# Mutating a minibinder against a Saganbacteria redox-active protein

Our target is a redox-active protein from Saganbacteria.

Target sequence: MKSDEAIDNFFGRNGKKRLNCAQSVAAVFINNGFFSEEDFFDLKNCGFGKAPQGYCGSVYAAHCILGKVSKAKAEKFNNEFIAYAKFLTCKEIRMMEKIKCFQTVKKATELIEKILML

Starting minibinder: GNEGLSLEELEERAERDEEEDQKEFEKISKIFNSLTPEQQVKFIFEMAEKGNSLIMSNYYAFRRRHPELLAAYMAKNGISAAEVKAMKKKLNQ

The predicted pose of the binder on its target:
């Protein structure tokens, strides 16, 4: 499952190199053509609240992937992710909802896969 | 390794390791951004030769902005496209 791979990327287990939350999500979609190797490395400074506007890195990666496809798909992601986590920002998700970063990695990956019908 | 660690312990380790990587990346990028383009391309290959994978986003940013300088540096220094591909593969391990 792509979400299992994304979590392994985040933890650096099962032979995976440890990645931040944004890169962990993005890495499992590189081969689908939605995310270039160059775009992937640009996410290096987007983990743990460092993404633009304080976005959760997993959410930011989803915007980068889905925004290339359509604005409507990115908005659908936002609506479904908010239903899960109440917020889109790292600080609010972690502090207000007690949701850990690995849980955001899992959920974002599942939503992207669902929305892209993969 | 990761054996015997709880999900919470794995999360805490991931956060600490990310903070460390971000600090090192900031140091590298600060040096890189202080350089002229001619110095930047030299710095990229020096860091890559040392095995520092944190240089990769700066390599791609440089390639976008200065593709002709990159090509000229590679030609002057006898660096082939195959050697760059091998370098990228090694750094991604």
């Amino acid at each position: 499952m792509k979400s299992d791979e994304a979590i392994d990327n985040f933890f650096g287990r099962n032979g995976k190199k440890r990645l931040n939350c944004a890169q962990s999500v993005a890495a499992v979609f590189i081969n689908n053509g939605f995310f270039s190797e160059e775009d992937f490395f640009d996410l290096k400074n987007c983990g743990f609240g460092k993404a633009p506007q304080g976005y959760c890195g997993s959410v930011y990666a989803a915007h980068c992937i889905l925004g290339k496809v359509s604005k409507a798909k990115a908005e659908k992601f936002n609506n479904e992710f908010i239903a899960y986590a109440k917020f889109l920002t790292c600080k609010e998700i972690r502090m207000m909802e007690k949701i850990k970063c690995f849980q955001t990695v899992k959920k974002a990956t599942e939503l992207i896969e669902k929305i892209l019908m993969l | 390794g990761n054996e015997g660690l709880s999900l919470e312990e794995l999360e805490e380790r991931a956060e600490r390791d990310e903070e460390e990587d971000q600090k090192e990346f900031e140091k590298i990028s600060k040096i890189f951004n202080s350089l002229t383009p001619e110095q930047q391309v030299k710095f990229i290959f020096e860091m890559a030769e040392k095995g520092n994978s944190l240089i990769m986003s700066n390599y791609y940013a440089f390639r976008r902005r200065h593709p002709e300088l990159l090509a000229a540096y590679m030609a002057k220094n006898g660096i082939s496209a195959a050697e760059v591909k091998a370098m990228k593969k090694k750094l991604n391990q």

Every structure and binding effect here is computed, not measured.

## Round 1: L10V/E11V

L10V/E11V is predicted to impair binding severely. In the binder's first helix, Leu10 rests on the target's Phe11, while Glu11 hydrogen-bonds to the target's backbone at Cys101 and Phe102. Valine is shorter than either, and its side chain cannot hydrogen-bond. The variant has no reliable pose, so this explanation is an inference. The starting design remains our template.

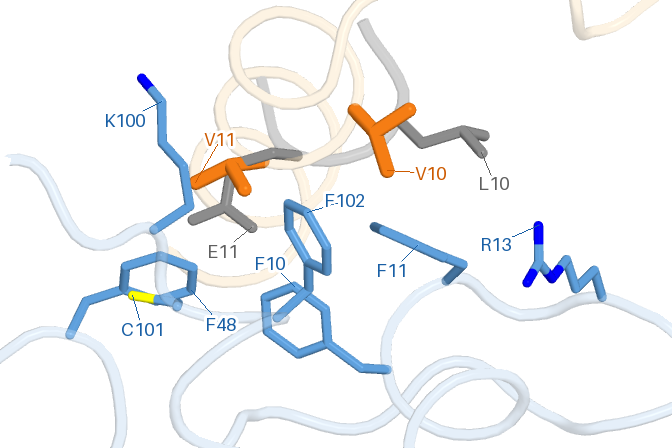
L10V/E11V near the target's Phe11, Cys101 and Phe102, with old side chains gray, new ones orange and target residues blue. Each close-up shows one of several predicted models, with close polar atoms joined by dashes; only those that persist from model to model count as bonds in the text.

## Round 2: A14K/R63L

In the A14K/R63L variant, the binder's predicted hold on the target is weaker. The binder's Ala14 sits against the target's Phe10, where a long, charged lysine may not fit. Arg63, in binder helix 3, only grazes the target's Glu38, though leucine removes a favorable charge there. No dependable pose emerges, and we keep the template.

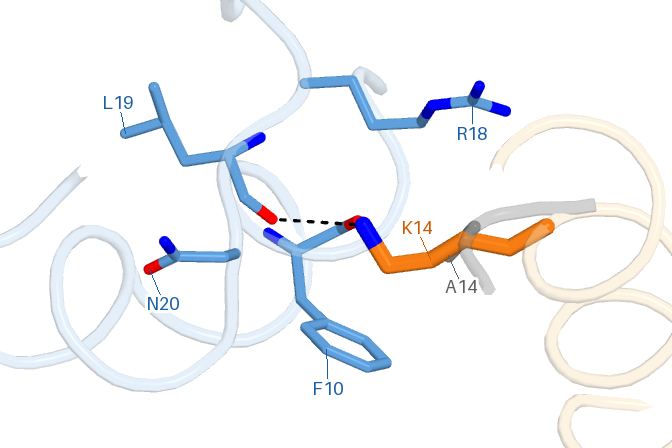
A14K beside the target's Phe10 and Arg18.

## Round 3: S57D/L91I/Q93G

Predicted binding under S57D/L91I/Q93G is impaired. The binder's Ser57 brushes the target's Phe41 and Asp42, and its Leu91 and Gln93 hardly reach the target's Lys17. Such faint contacts explain little, and the variant's placement is uncertain, although the new aspartate might repel Asp42. The template stays.

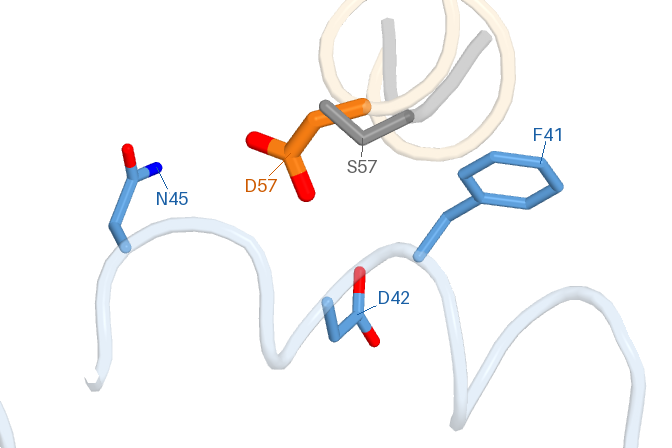
S57D with the target's Phe41 and Asp42.

## Round 4: E11Y/Q22G

After E11Y/Q22G, we expect a large loss in affinity relative to the template. Tyrosine puts a bulky ring where the binder's Glu11 meets the target backbone. Glycine removes the side chain of binder Gln22, which bonds to the target's Gly47 backbone and leans on Lys50, and it may also loosen the helix. With no trustworthy pose to go on, either could be responsible. We drop both.

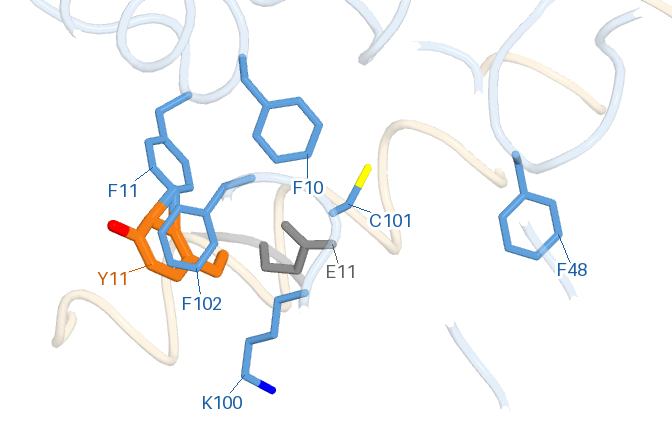
E11Y near the target's Phe10, Cys101 and Phe102.

## Round 5: E18Q/L54W

With E18Q/L54W, the binder is expected to rank below the template. Its Glu18 forms a salt bridge with the target's Arg18 and lies against Asn20 and Phe48. Glutamine keeps that shape but loses the charge. In binder helix 3, tryptophan may crowd the target's Lys44, which Leu54 touches. The variant cannot be placed reliably, and the template stands.

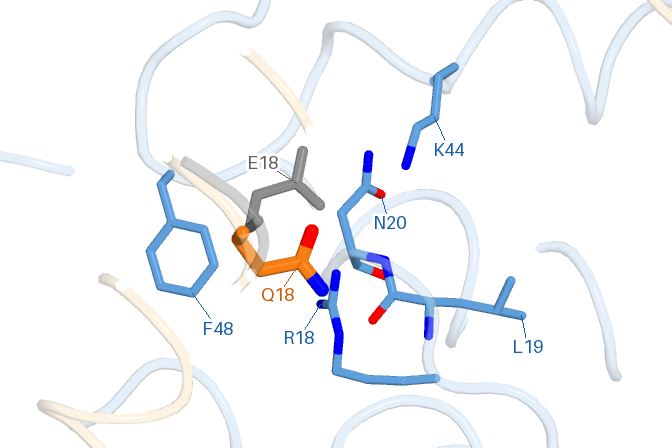
E18Q among the target's Arg18, Asn20 and Phe48.

## Round 6: D17S/R64Y

Here's what D17S/R64Y does to this binder: it sharply lowers predicted affinity. The binder's Asp17 pairs with the target's Arg18, and its Arg64 with the target's Glu38 and Asp42. Both replacements are neutral, so salt bridges on two helices become impossible at once, which may explain why no clear pose appears. Neither mutation is kept.

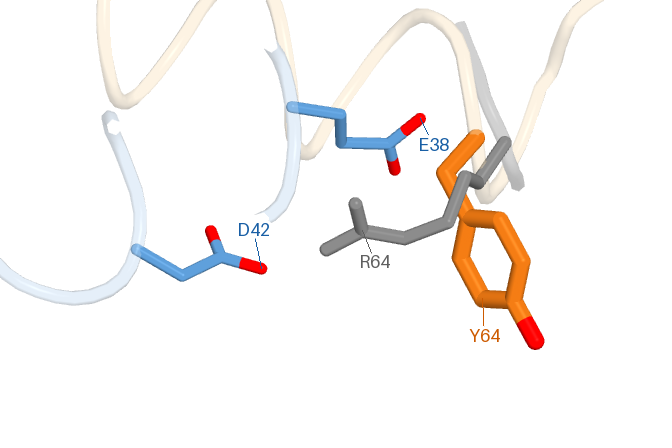
R64Y with the target's Glu38 and Asp42.

## Round 7: E11N/D17Q

E11N/D17Q is predicted to improve binding. The binder's shorter Asn11 still bonds to the backbone of the target's Phe102, but gives up Phe10, Lys100 and Cys101. Binder Glu15 takes over the Cys101 backbone bond while leaving Phe48, and binder Glu18 gains contact with the target's Gly47.

The binder's Gln17 rests on the target's Arg18 without a salt bridge, so that charge pair appears dispensable. Binder Asn2 and Asp21 also let go of the target's Arg13 and Lys44, respectively. The rearranged backbone bonds may outweigh these losses, but we cannot credit either mutation alone. This becomes the template.

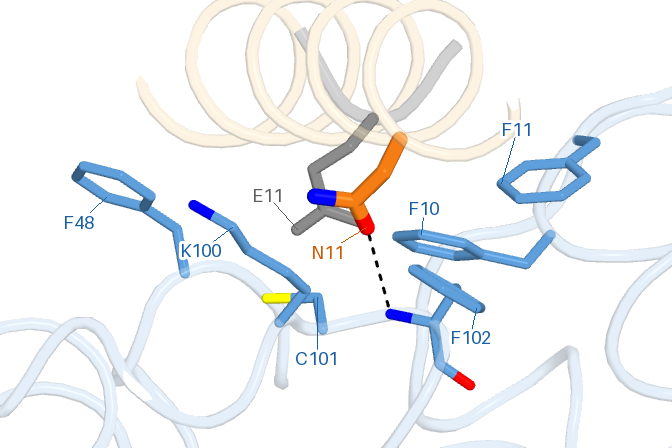
E11N beside the target's Cys101 and Phe102.

## Round 8: E15D/E26P

In the E15D/E26P variant, the modelled hold on the target is much weaker. The binder's Glu15 reaches both Arg94 and the Cys101 backbone on the target, and aspartate may fall short. Proline cannot reproduce the salt bridge from binder Glu26 to target Lys50, and it tends to disrupt helices. The pose is unresolved, and we keep the template.

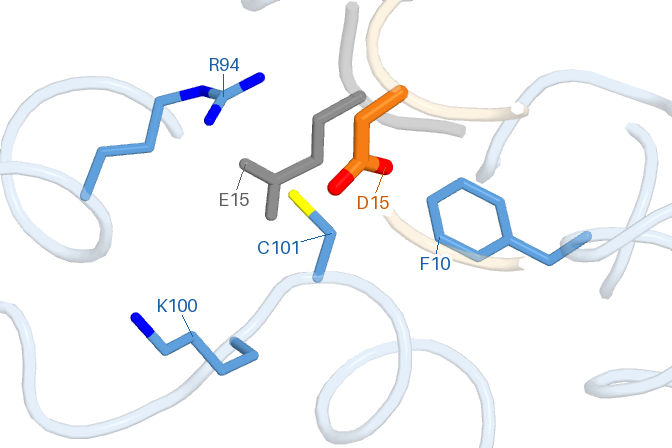
E15D near the target's Arg94 and Cys101.

## Round 9: E18H/N92S

Binding under E18H/N92S is predicted to be impaired. In the template, binder Glu18 bonds to the target's Phe48 backbone and touches Asn20 and Gly47. Histidine still touches Phe48, but bonds instead to the backbones of Phe10 and Leu19. In binder helix 5, Ser92 keeps Asn92's contact with the target's Phe41 but loses its backbone bond to Lys17.

New contacts appear, including a salt bridge from binder Glu19 to target Arg94, yet they apparently do not compensate. The template stays.

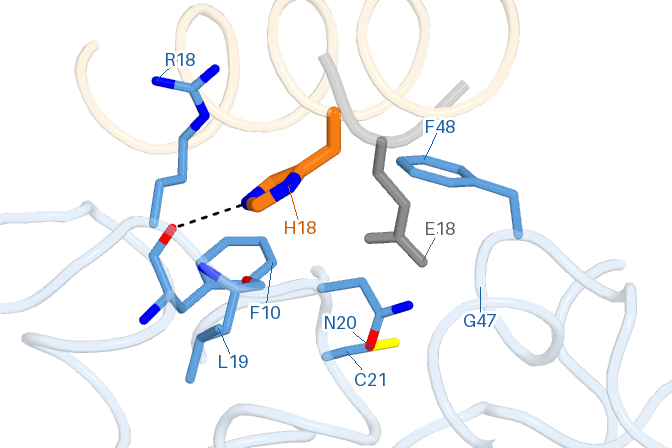
E18H among the target's Phe10, Leu19 and Phe48.

## Round 10: E15N/E18F/E19D

After E15N/E18F/E19D, the binder is expected to lose a great deal of affinity. Its Asn15 has no charge to offer the target's Arg94. Its Phe18 side chain cannot bond to the target's Phe48 backbone, and its shorter Asp19 may miss that residue, which Glu19 touches. Lacking a credible pose, we cannot separate these possibilities. All three are discarded.

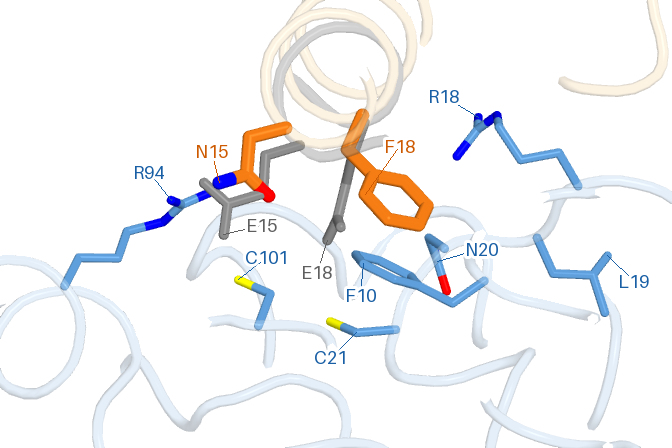
E15N and E18F with the target's Arg18, Arg94 and Cys101.

## Round 11: L7V/E18T

With L7V/E18T, the binder is predicted to rank far below the template. Its Leu7 spans the target's Phe11 and Phe102, and its Glu18 extends to the target's loop at Gly47 and Phe48. Both replacements are shorter and branch near the backbone, so they may lack the reach and suit a helix less well. No firm pose results, and the template is unchanged.

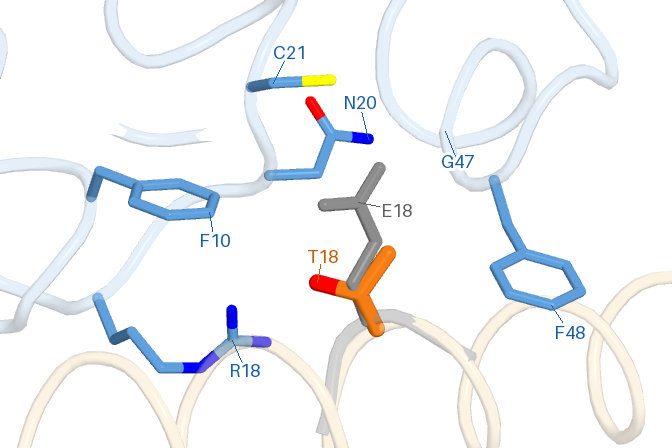
E18T near the target's Asn20, Gly47 and Phe48.

## Round 12: L10F/N11T/Y60N

Here's what L10F/N11T/Y60N does: it greatly lowers computed affinity. Phenylalanine adds bulk where binder Leu10 meets target Phe11, and threonine may not reproduce binder Asn11's bond to the target's Phe102 backbone. The binder's Tyr60 bonds to the target's Glu37 while covering Glu38 and Phe41, a lot to ask of a small asparagine. The pose is uncertain, and we retain the template.

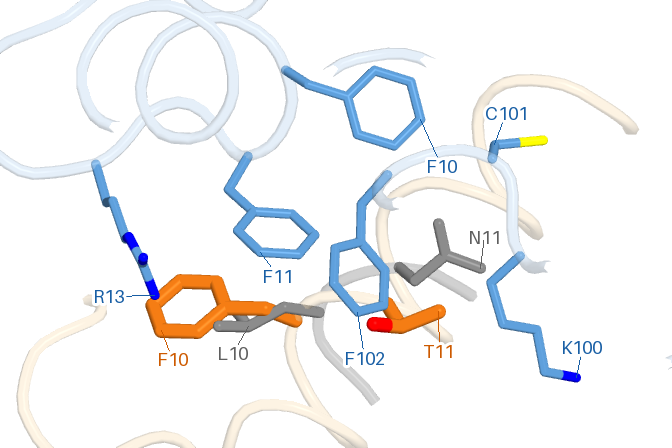
L10F and N11T beside the target's Phe11 and Phe102.

## Round 13: L7I/A14P/E18K

L7I/A14P/E18K is expected to weaken binding drastically. Isoleucine reshapes binder Leu7's contact with the target's Phe11 and Phe102. Proline replaces binder Ala14 in mid-helix, against the target's Phe10, and lysine reverses the charge of binder Glu18 near the target's Arg18. A bent helix or repulsion could explain the lack of a convincing pose. The template stands.

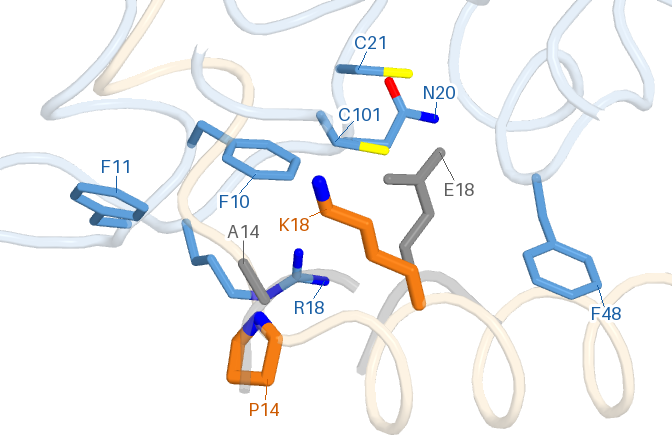
A14P and E18K with the target's Phe10, Arg18 and Phe48.

## Round 14: L54D/M56I

In the L54D/M56I variant, the predicted hold on the target is stronger. Binder Leu54 has no steady contact in this template, whereas Asp54 forms a salt bridge with the target's Lys44. Binder Ile56 rests on the target's Phe41, as methionine does.

In helix 1, the binder's Gln22 gains bonds to the target's Asn45 and Gly47, and its Phe25 settles against Lys44. The new charge pair is a plausible contributor, though it is not tested alone. We carry both mutations forward.

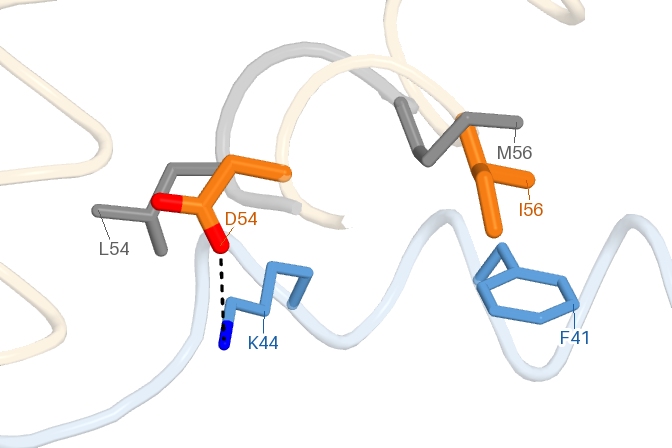
L54D and M56I with the target's Lys44 and Phe41.

## Round 15: E15F/S57M

Modelled binding under E15F/S57M is badly impaired. Phenylalanine can form neither binder Glu15's salt bridge to target Arg94 nor its bond to the Cys101 backbone. Methionine may be too large where binder Ser57 now touches the target's Phe41. There is no reliable pose to check, and we keep the template.

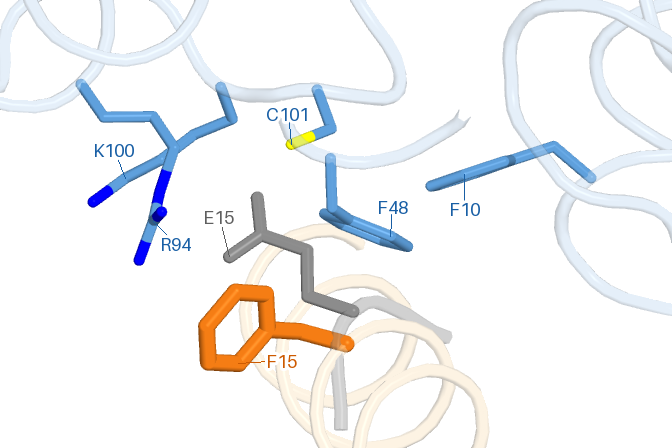
E15F near the target's Arg94 and Cys101.

## Round 16: Q22N/S53E/K88I

After Q22N/S53E/K88I, we expect a gain in affinity over the template. The binder's Asn22 keeps the bond to the target's Gly47 backbone while releasing Asn45 and Lys50. Binder Ser53 scarcely touches the target's Lys17, but Glu53 forms salt bridges with both Lys17 and Lys44. Binder Lys88 only skims the target's Glu37, whereas Ile88 lies against Phe41.

Binder Asn11 also gains a bond to the target's Cys101 backbone. Two marginal positions now have well-matched partners, which may explain the gain. All three mutations stay.

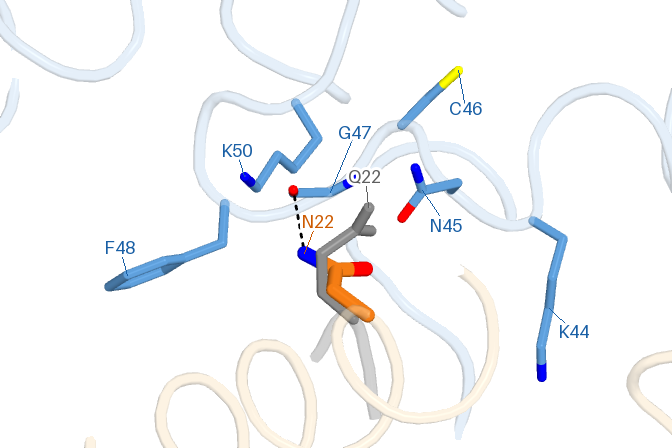
Q22N beside the target's Asn45, Gly47 and Lys50.

## What this target wants

Our best design carries E11N/D17Q/Q22N/S53E/L54D/M56I/K88I. It is predicted to bind far better than the start, and its modelled interface is well defined.

Final sequence: GNEGLSLEELNERAERQEEEDNKEFEKISKIFNSLTPEQQVKFIFEMAEKGNEDIISNYYAFRRRHPELLAAYMAKNGISAAEVKAMIKKLNQ

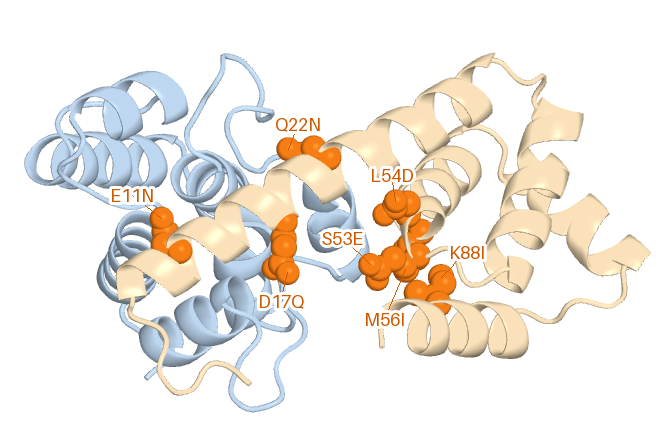
The final complex, with the target pale blue, the binder pale orange and the side chains that differ from the start as orange spheres.

Along binder helix 1, the predictions favor leucines at 7 and 10 and a small Ala14 against the target's Phe10, Phe11 and Phe102. They also favor polar side chains that reach the target backbone: Asn11 to Cys101 and Phe102, Glu18 to Cys21 and Phe48, and Asn22 to Gly47. Binder Glu15 lies against the target's Phe48 and Cys101.

The favored charges complement the target. The binder's Asp21 and Glu26 meet Arg18 and Lys50, its Glu53 and Asp54 meet the Lys17 and Lys44 patch, and its Arg63 and Arg64 meet the acidic Glu38 and Asp42 patch. The binder's Ile56, Tyr60 and Ile88 cover the target's Phe41.

The predictions discourage replacing binder Glu15 or Glu18, putting valine, threonine or tyrosine at 11, and introducing proline or glycine into helix 1. Since every round combines mutations, these preferences remain inferences about the individual positions.